The target is a DUF995 domain-containing protein from an Alphaproteobacteria bacterium, and the binder is a nanobody. Residues are numbered sequentially along each chain.

Target sequence: MRLDIGGMTLALALCTAAPGASAQGVLKLAQAASPSESATAQRLVGVAAWNTLVGNSLTGKEDGETLVEYYAPDGTAKSMLGNEISTGKWALVGETICFQYSDQNEMECYKLEVMGNTVTFTDQKGTGTRYEILKGNPKGL

Starting binder sequence: EVQLVESGGGVVQPGGSLRLSCVASRIISDLPFMAWYRQTPGNQRDWLATIAIGGSTIYADSVKGRFTVSRDNAKNTVYLQMNSLRPEDTALYYCRDLVNNYWGQGTLVTVSS

Predicted complex (target, then binder):
């Protein structure tokens, strides 16, 4: 009589799911490894991209130092590179965002692209730099 | 508050030049970004040029090489020098405080023979 093995084999449908889950897991992991191309990824440019950063911060690396910048709604920008803090102003200029920091003579202007939690700042020469968006003002800048 | 007053508009022949002025009611060294826009009937205002407190400038492609923005802190004034004017430059020209979002009332430029 082969009674419970049929029931335990149905629980093996659970085990088959587990090894098949390994194959499905690999396939799902591979699909999960490319989630940035899903329909849920939102690409924003220009003013729409900048609006996602107002009241928020970004972080990344510059010359081996950690950079954090905060963009206040009143047009103030705060930049922390390593332990050095700089204060500036931001404004939308045409389709770009421009910054004037108090320790700099030149205005810096960029085109923006936001994809999910990543923002790319592209300078006038076409050089793009990627940063991660941080909610709010976590460094208290 | 800032009040901005444009002047220097007028009628000019194609190929001619005009200099527009924008006088601010407060010291423009407190205004980090000043800009010029223009508007034709039935259209939105188009950005032309911006000048930062440090003196650096950026221009729309449509006016690069023909227009020059400058500022004179002693006179609380921003200028737009317009050269090689064309009929399509006919518009109402505005200056703007970009940070505080104040606009002037505009000055009319007409380019026609």
């Amino acid at each position: 009589m082969r009674l419970d093995i049929g029931g335990m084999t149905l629980a093996l449908a659970l085990c088959t799911a587990a090894p098949g889950a390994s194959a499905q897991g690999v396939l799902k992991l591979a699909q999960a490894a490319s989630p940035s191309e899903s329909a849920t990824a939102q690409r924003l440019v220009g003013v729409a991209a900048w609006n996602t950063l107002v009241g928020n911060s970004l972080t990344g690396k510059e010359d081996g130092e950690t950079l954090v910048e905060y963009y206040a709604p009143d047009g103030t920008a705060k930049s922390m590179l390593g332990n050095e803090i700089s204060t500036g102003k931001w404004a939308l200029v045409g389709e770009t965002i421009c910054f004037q920091y108090s320790d700099q003579n030149e205005m810096e202007c960029y085109k923006l692209e936001v994809m999910g939690n990543t923002v790319t700042f592209t300078d006038q020469k076409g050089t793009g730099t990627r940063y991660e968006i941080l909610k709010g003002n976590p460094k208290g800048l | 508050e800032v009040q901005l007053v444009e002047s220097g508009g007028g009628v000019v022949q194609p190929g001619g030049s005009l200099r527009l002025s924008c006088v601010a009611s407060r010291i423009i060294s407190d205004l980090p970004f000043m800009a010029w826009y223009r508007q034709t009937p039935g259209n939105q205002r188009d950005w032309l040029a911006t000048i930062a407190i440090g003196g650096s400038t950026i221009y729309a492609d449509s006016v690069k090489g023909r227009f020059t923005v400058s500022r004179d802190n002693a006179k609380n004034t921003v200028y737009l020098q317009m050269n090689s004017l064309r009929p399509e430059d006919t518009a109402l020209y505005y200056c703007r405080d970009l940070v505080n979002n104040y606009w002037g009332q505009g000055t009319l430029v007409t380019v026609s023979s």

Both the structures and the effects of each substitution were computed from modelled interfaces; nothing here was measured in an experiment.

## Pro32Leu and Phe33Tyr

This variant changed two neighbouring CDR1 residues, Pro32Leu and Phe33Tyr, and its predicted binding was far weaker than that of the starting design, which remained the running best. Pro32 had packed against the target's Lys89. Phe33 had reached much further, touching Lys89, Trp90, Ala91, Cys98, Phe99, Gln100 and Met107. With both replaced, the model gave no reliable placement for either residue. Tyrosine's added polar hydroxyl may have suited this largely hydrophobic surface poorly, but the leucine could equally be to blame.

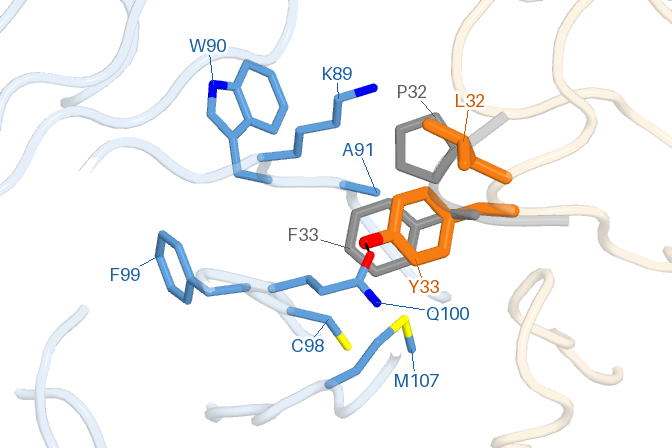
Phe33Tyr and Pro32Leu in close-up, old side chains gray and new ones orange, with the target's Lys89, Trp90, Ala91, Cys98, Phe99, Gln100 and Met107 in blue. In every panel, a dashed line is a polar contact in that particular model; the text follows the consensus of the predictions, so the two can differ.

## Ile53Asn and Ser56Arg

Here two CDR2 residues changed, Ile53Asn and Ser56Arg, and the variant scored below the running best, which stayed in place. Ile53 had packed on the target's Gln100; Asn53 was modelled with a hydrogen bond to it instead. Ser56 had touched Glu106 and Met107 and hydrogen-bonded to the backbone of Met107. Arg56 kept that bond and the Met107 contact, but no longer packed on Glu106. Those contacts look like a near-even exchange, so they do not clearly explain the loss.

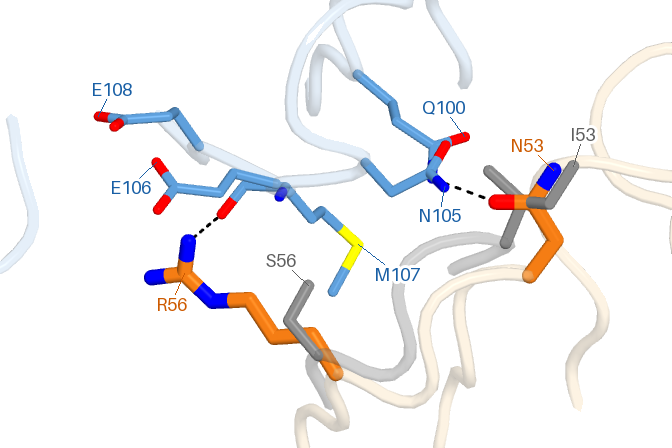
Close-up of Ser56Arg and Ile53Asn near the target's Gln100, Asn105, Glu106, Met107 and Glu108.

## Val99Pro

Val99Pro was a single substitution in CDR3, and it left predicted binding far weaker, so the design was not carried forward. Val99 had made only slight contact with the target's Asp74 and Trp90, yet the model could no longer place the loop residue with confidence once it was proline. A likely reason is proline's rigid backbone, which may not allow the shape this loop needs.

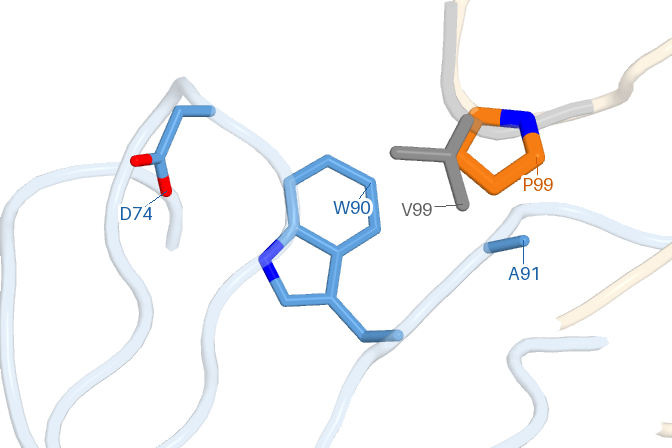
Val99Pro laid onto the earlier design's pose, with the target's Asp74, Trp90 and Ala91.

## Thr50Trp and Leu98Trp

Two tryptophans were introduced together, Thr50Trp in CDR2 and Leu98Trp in CDR3. The variant scored far below the running best, which was kept. Thr50 had packed on the target's Val93 and Leu98 on its Ala91, both small hydrophobic residues. Neither tryptophan had a dependable modelled position. The side chains were probably too bulky for the space available, though the pair does not show which one did the harm.

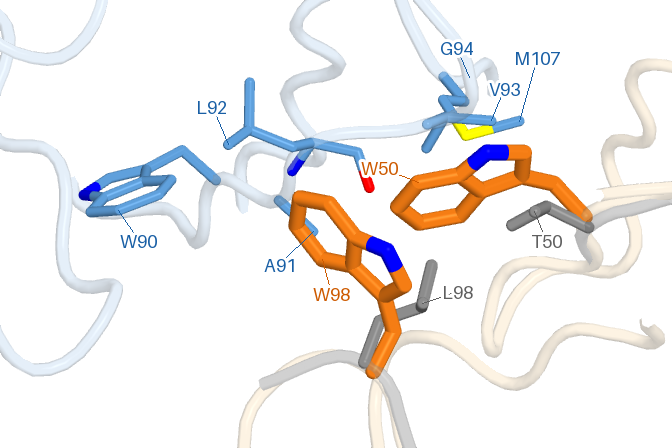
Leu98Trp and Thr50Trp laid onto the earlier design's pose, with the target's Trp90, Ala91, Leu92, Val93, Gly94 and Met107.

## Gly54His and Leu98Ala

With Gly54His in CDR2 and Leu98Ala in CDR3, predicted binding was weaker, and the running best did not change. His54 packed on the target's Asn105, where Gly54 had only grazed Gln100 and Asn105. Ala98, by contrast, kept just a light touch on Ala91. The whole pose also shifted, and Ser56 lost its hydrogen bond to the backbone of Met107. Alanine's smaller hydrophobic surface may have contributed, but the two substitutions cannot be separated.

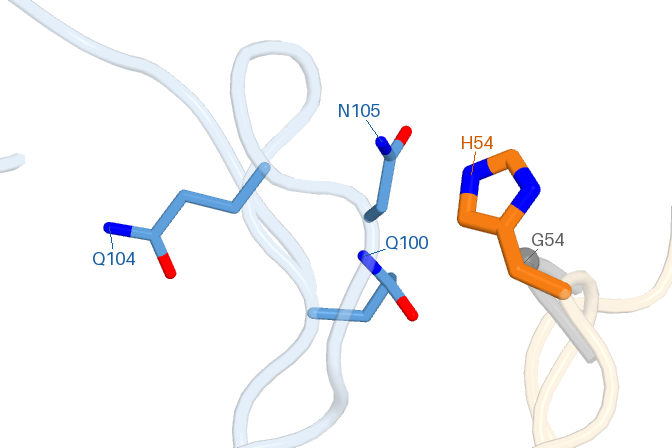
Close-up of Gly54His near the target's Gln100, Gln104 and Asn105.

## Thr50Met and Val99Arg

Thr50Met in CDR2 was combined with Val99Arg in CDR3, and the result scored far below the running best, so it was dropped. Thr50 had packed on the target's Val93, while Val99 had lightly touched Asp74 and Trp90. Neither new residue could be placed reliably. Arginine is long and charged where valine was compact and hydrophobic, which may have been disruptive; methionine's share remains unknown.

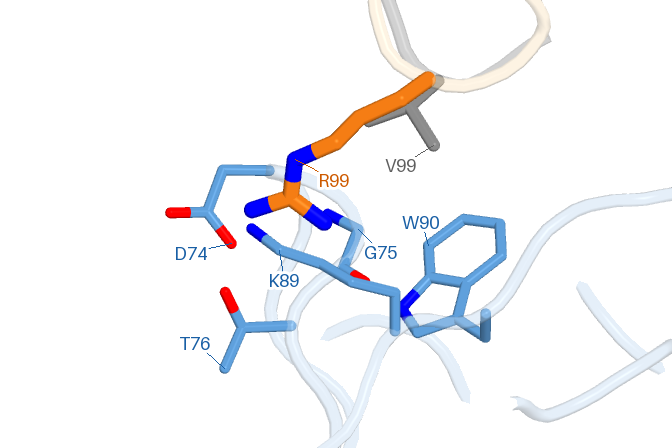
Val99Arg laid onto the earlier design's pose, with the target's Asp74, Gly75, Thr76, Lys89 and Trp90.

## Pro32Thr and Ser56Gly

This variant joined Pro32Thr in CDR1 to Ser56Gly in CDR2. Its predicted binding was far stronger, and it became the running best. Thr32 packed on the target's Gln100 as well as Lys89, the only residue Pro32 had touched. Gly56 gave up Ser56's hydrogen bond to the Met107 backbone and retained only a faint contact with Met107. Elsewhere, the binder's Asp30 gained a salt bridge with the target's Lys89. That pairing of opposite charges may account for part of the gain, but neither substitution can be credited alone.

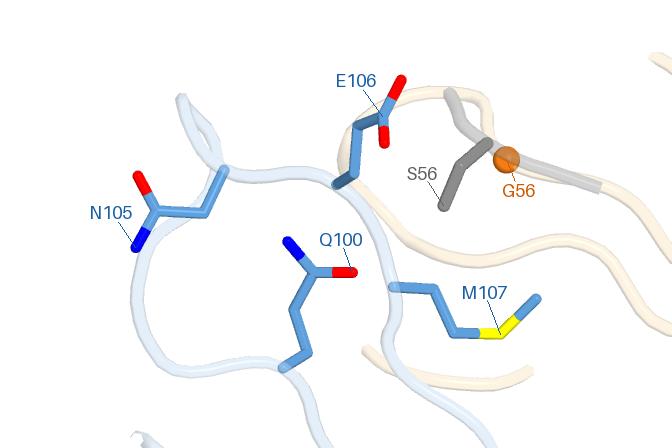
Close-up of Ser56Gly near the target's Gln100, Asn105, Glu106 and Met107.

## Val99Gly

Val99Gly, tested alone in CDR3, made predicted binding far weaker, and the running best was retained. Val99 had brushed the target's Asp74, Lys89 and Trp90; Gly99 held no steady contact with the target. Ile58 picked up packing on Cys109, which evidently did not compensate. Glycine removes the hydrophobic side chain and makes the backbone more flexible, and either effect could have hurt.

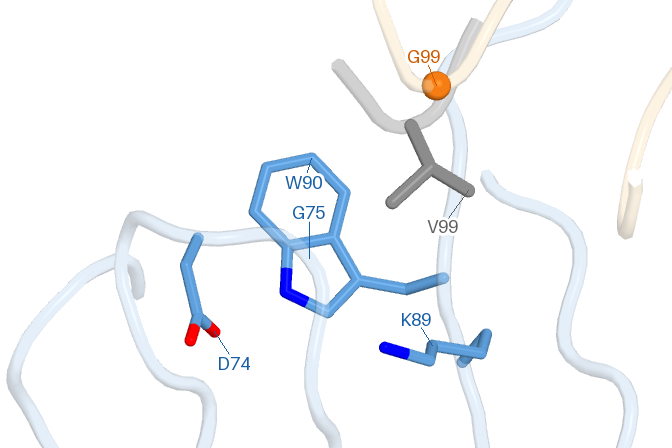
Close-up of Val99Gly near the target's Asp74, Gly75, Lys89 and Trp90.

## Thr50Leu

Thr50Leu was a lone substitution in CDR2. It scored above the running best and took its place. Thr50 had packed on the target's Val93, and Leu50 added Met107 to that contact. Nearby, Ile58 gained packing on Thr96 and Cys109, and Leu98 gained packing on Val93. A larger, fully hydrophobic side chain plausibly suits Val93 and Met107 better than the smaller, partly polar threonine.

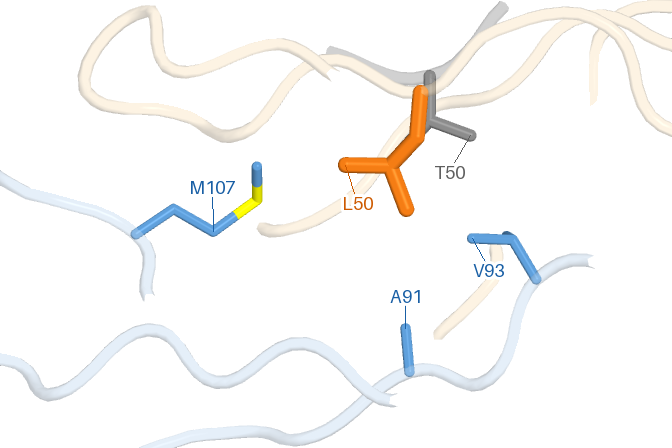
Close-up of Thr50Leu near the target's Ala91, Val93 and Met107.

## Gly54Val

Gly54Val, also in CDR2, left predicted binding about level with the running best, so it was not carried forward. Gly54 had barely met the target's Gln100 and Asn105, whereas Val54 packed on both and on Glu106. At the same time, Ile58 lost its packing on Met107. The new contacts and the lost one may roughly have cancelled out.

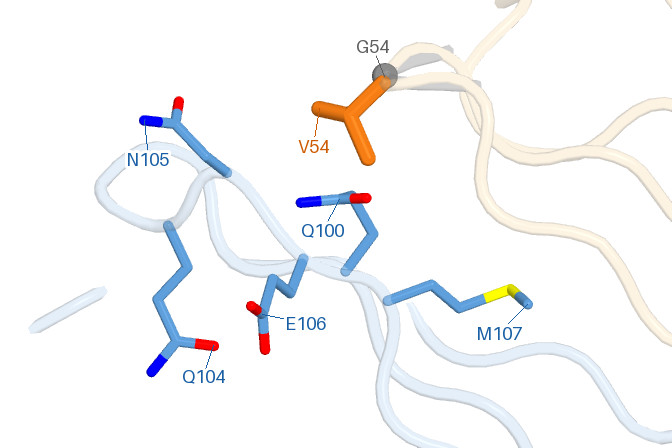
Close-up of Gly54Val near the target's Gln100, Gln104, Asn105, Glu106 and Met107.

## Ile53Thr and Gly54Tyr

Neighbouring CDR2 residues changed in this variant, Ile53Thr and Gly54Tyr, and it scored far below the running best, which stood. Thr53 made the same slight contact with the target's Gln100 that Ile53 had made. Tyr54 packed on Gln100 and Asn105, where Gly54 had only skimmed them. The listed contacts grew, so they do not explain the large predicted loss.

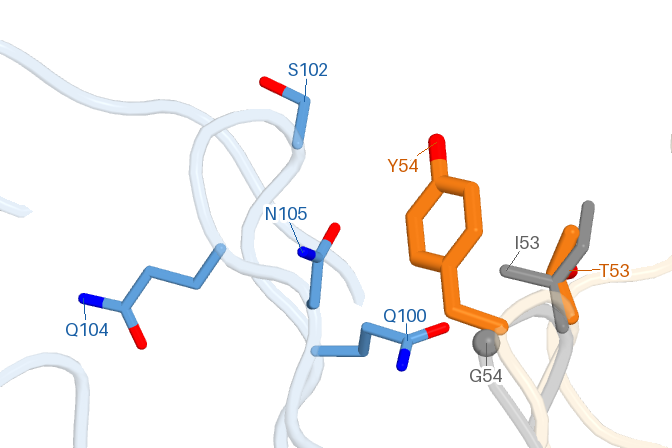
Close-up of Gly54Tyr and Ile53Thr near the target's Gln100, Ser102, Gln104 and Asn105.

## Leu50Thr and Asn100Arg

Leu50Thr restored the original CDR2 residue, and Asn100Arg altered CDR3. Predicted binding became far weaker, so the running best was unchanged. Thr50 kept Val93 but lost Met107, while residue 100 had no steady contact with the target before or after. The Asp30 salt bridge with Lys89 disappeared, as did Ile58's packing on Thr96 and Leu98's on Val93. Losing leucine's hydrophobic bulk probably contributed, in keeping with the Thr50Leu result, but the role of Arg100 is unresolved.

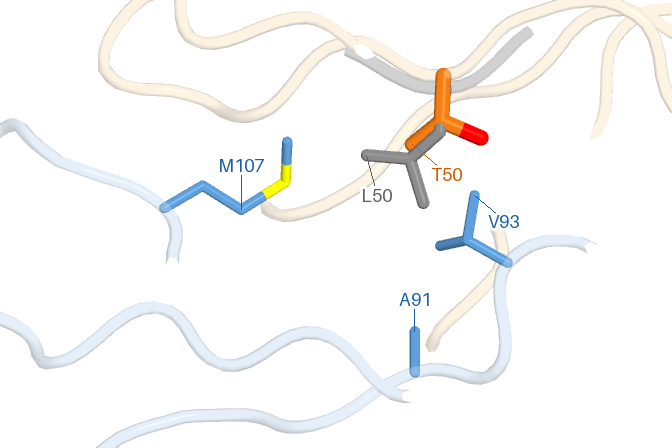
Close-up of Leu50Thr near the target's Ala91, Val93 and Met107.

## Thr32Leu and Thr57Ala

Thr32Leu in CDR1 came with Thr57Ala in CDR2, and the variant scored far below the running best, which was kept. Leu32 still packed on the target's Lys89 and Gln100, and Ala57 still only grazed Met107. Leu50 and Ile58 even gained packing on Cys98. However, Asp30 lost its salt bridge with Lys89, and Val99 lost its packing on the same lysine. The missing charge pairing is a plausible part of the cause, though the two substitutions were not tested apart.

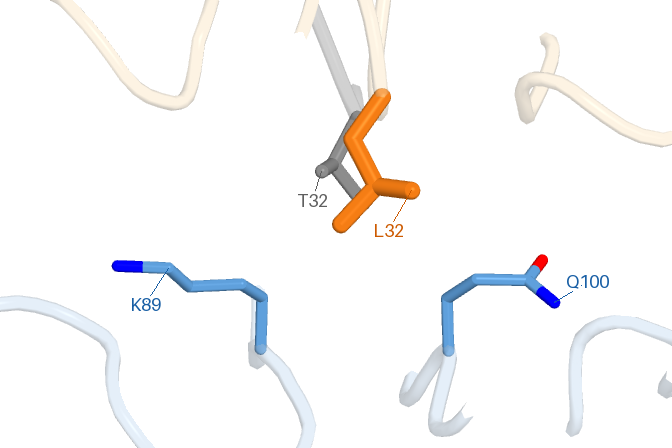
Close-up of Thr32Leu near the target's Lys89 and Gln100.

## Gly56Trp and Thr57Phe

Two aromatic residues entered CDR2 through Gly56Trp and Thr57Phe. Predicted binding was weaker, and the running best held. Trp56 packed on the target's Glu106 and Met107 and hydrogen-bonded to the backbone of Asn105, a clear increase over Gly56's faint touch on Met107. Phe57 touched Met107 as lightly as Thr57 had. Leu50 gained packing on Cys98 and Ile53 on Asp103, while Ile58 lost Thr96. That single loss seems too little to explain the result.

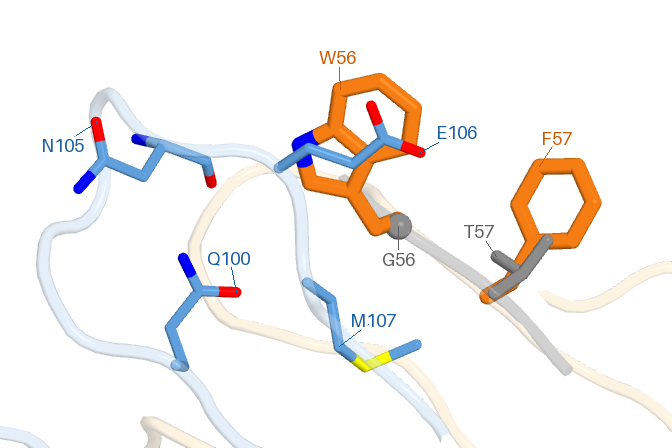
Close-up of Gly56Trp and Thr57Phe near the target's Gln100, Asn105, Glu106 and Met107.

## Phe33Val

Phe33Val changed the central CDR1 residue by itself, and predicted binding was far weaker, so the running best was not replaced. Phe33 had packed on the target's Lys89, Trp90, Ala91, Cys98, Phe99, Gln100 and Met107. Val33 had no trustworthy modelled position. Valine is smaller and lacks an aromatic ring, so it probably could not fill the same broad site.

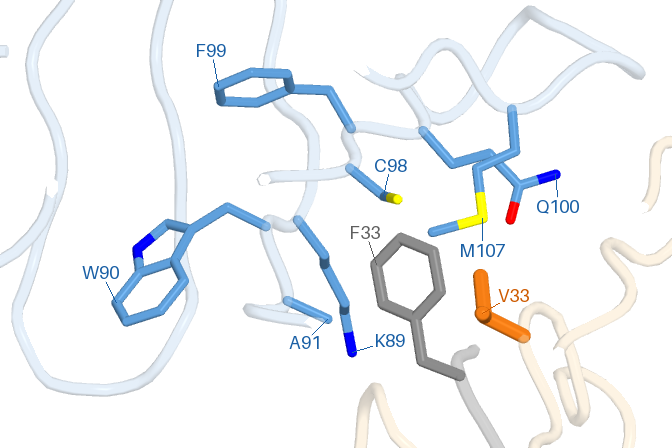
Close-up of Phe33Val near the target's Lys89, Trp90, Ala91, Cys98, Phe99, Gln100 and Met107.

## Final design

The overall best was the Thr50Leu variant, which also carried Pro32Thr and Ser56Gly. Its predicted binding was far stronger than that of the starting design.

Final binder sequence: EVQLVESGGGVVQPGGSLRLSCVASRIISDLTFMAWYRQTPGNQRDWLALIAIGGGTIYADSVKGRFTVSRDNAKNTVYLQMNSLRPEDTALYYCRDLVNNYWGQGTLVTVSS

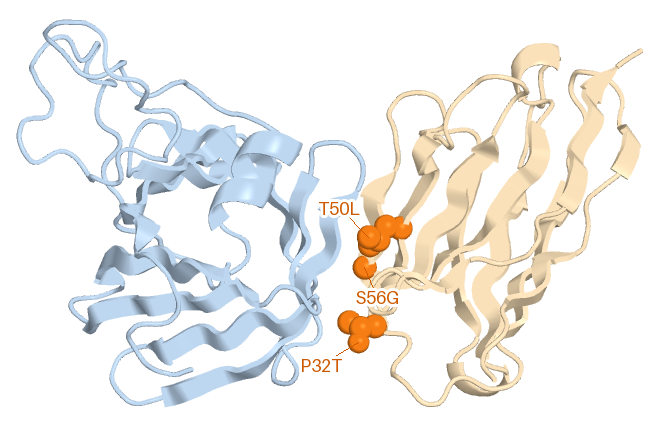
The whole final complex, with the target pale blue, the binder pale orange and the side chains that differ from the start shown as orange spheres.

## What this target wants from a binder

The predictions favor a hydrophobic core set against the target's strands, with a charged contact at its edge. Phe33 is the broadest contact. Valine alone failed there, and tyrosine failed alongside Pro32Leu, so a large, purely hydrophobic aromatic looks safest. Position 50 favors leucine, which reaches Val93 and Met107; threonine was weaker, while tryptophan and methionine failed only in combinations.

In CDR3, Val99 is worth keeping despite its modest contacts, since proline and glycine each failed alone. Leu98 packs on Ala91 and Val93, and both alanine and tryptophan accompanied losses there, though never by themselves. Trp47, Ala52 and Ile58 add hydrophobic contacts but were never varied.

At the edge, Asp30 can pair its negative charge with Lys89. Thr32 accompanied that salt bridge and leucine accompanied its loss, but partner substitutions leave the cause open.

More contact was not reliably better around Gln100, Asn105 and Glu106. At position 54, valine changed little, and histidine and tyrosine appeared in weaker variants. Position 56 did best as glycine, in combination with Thr32, while arginine and tryptophan came with losses. The predictions therefore favor keeping this edge small and avoiding bulk there, polar or charged replacements in the core, and a disturbed CDR3 backbone.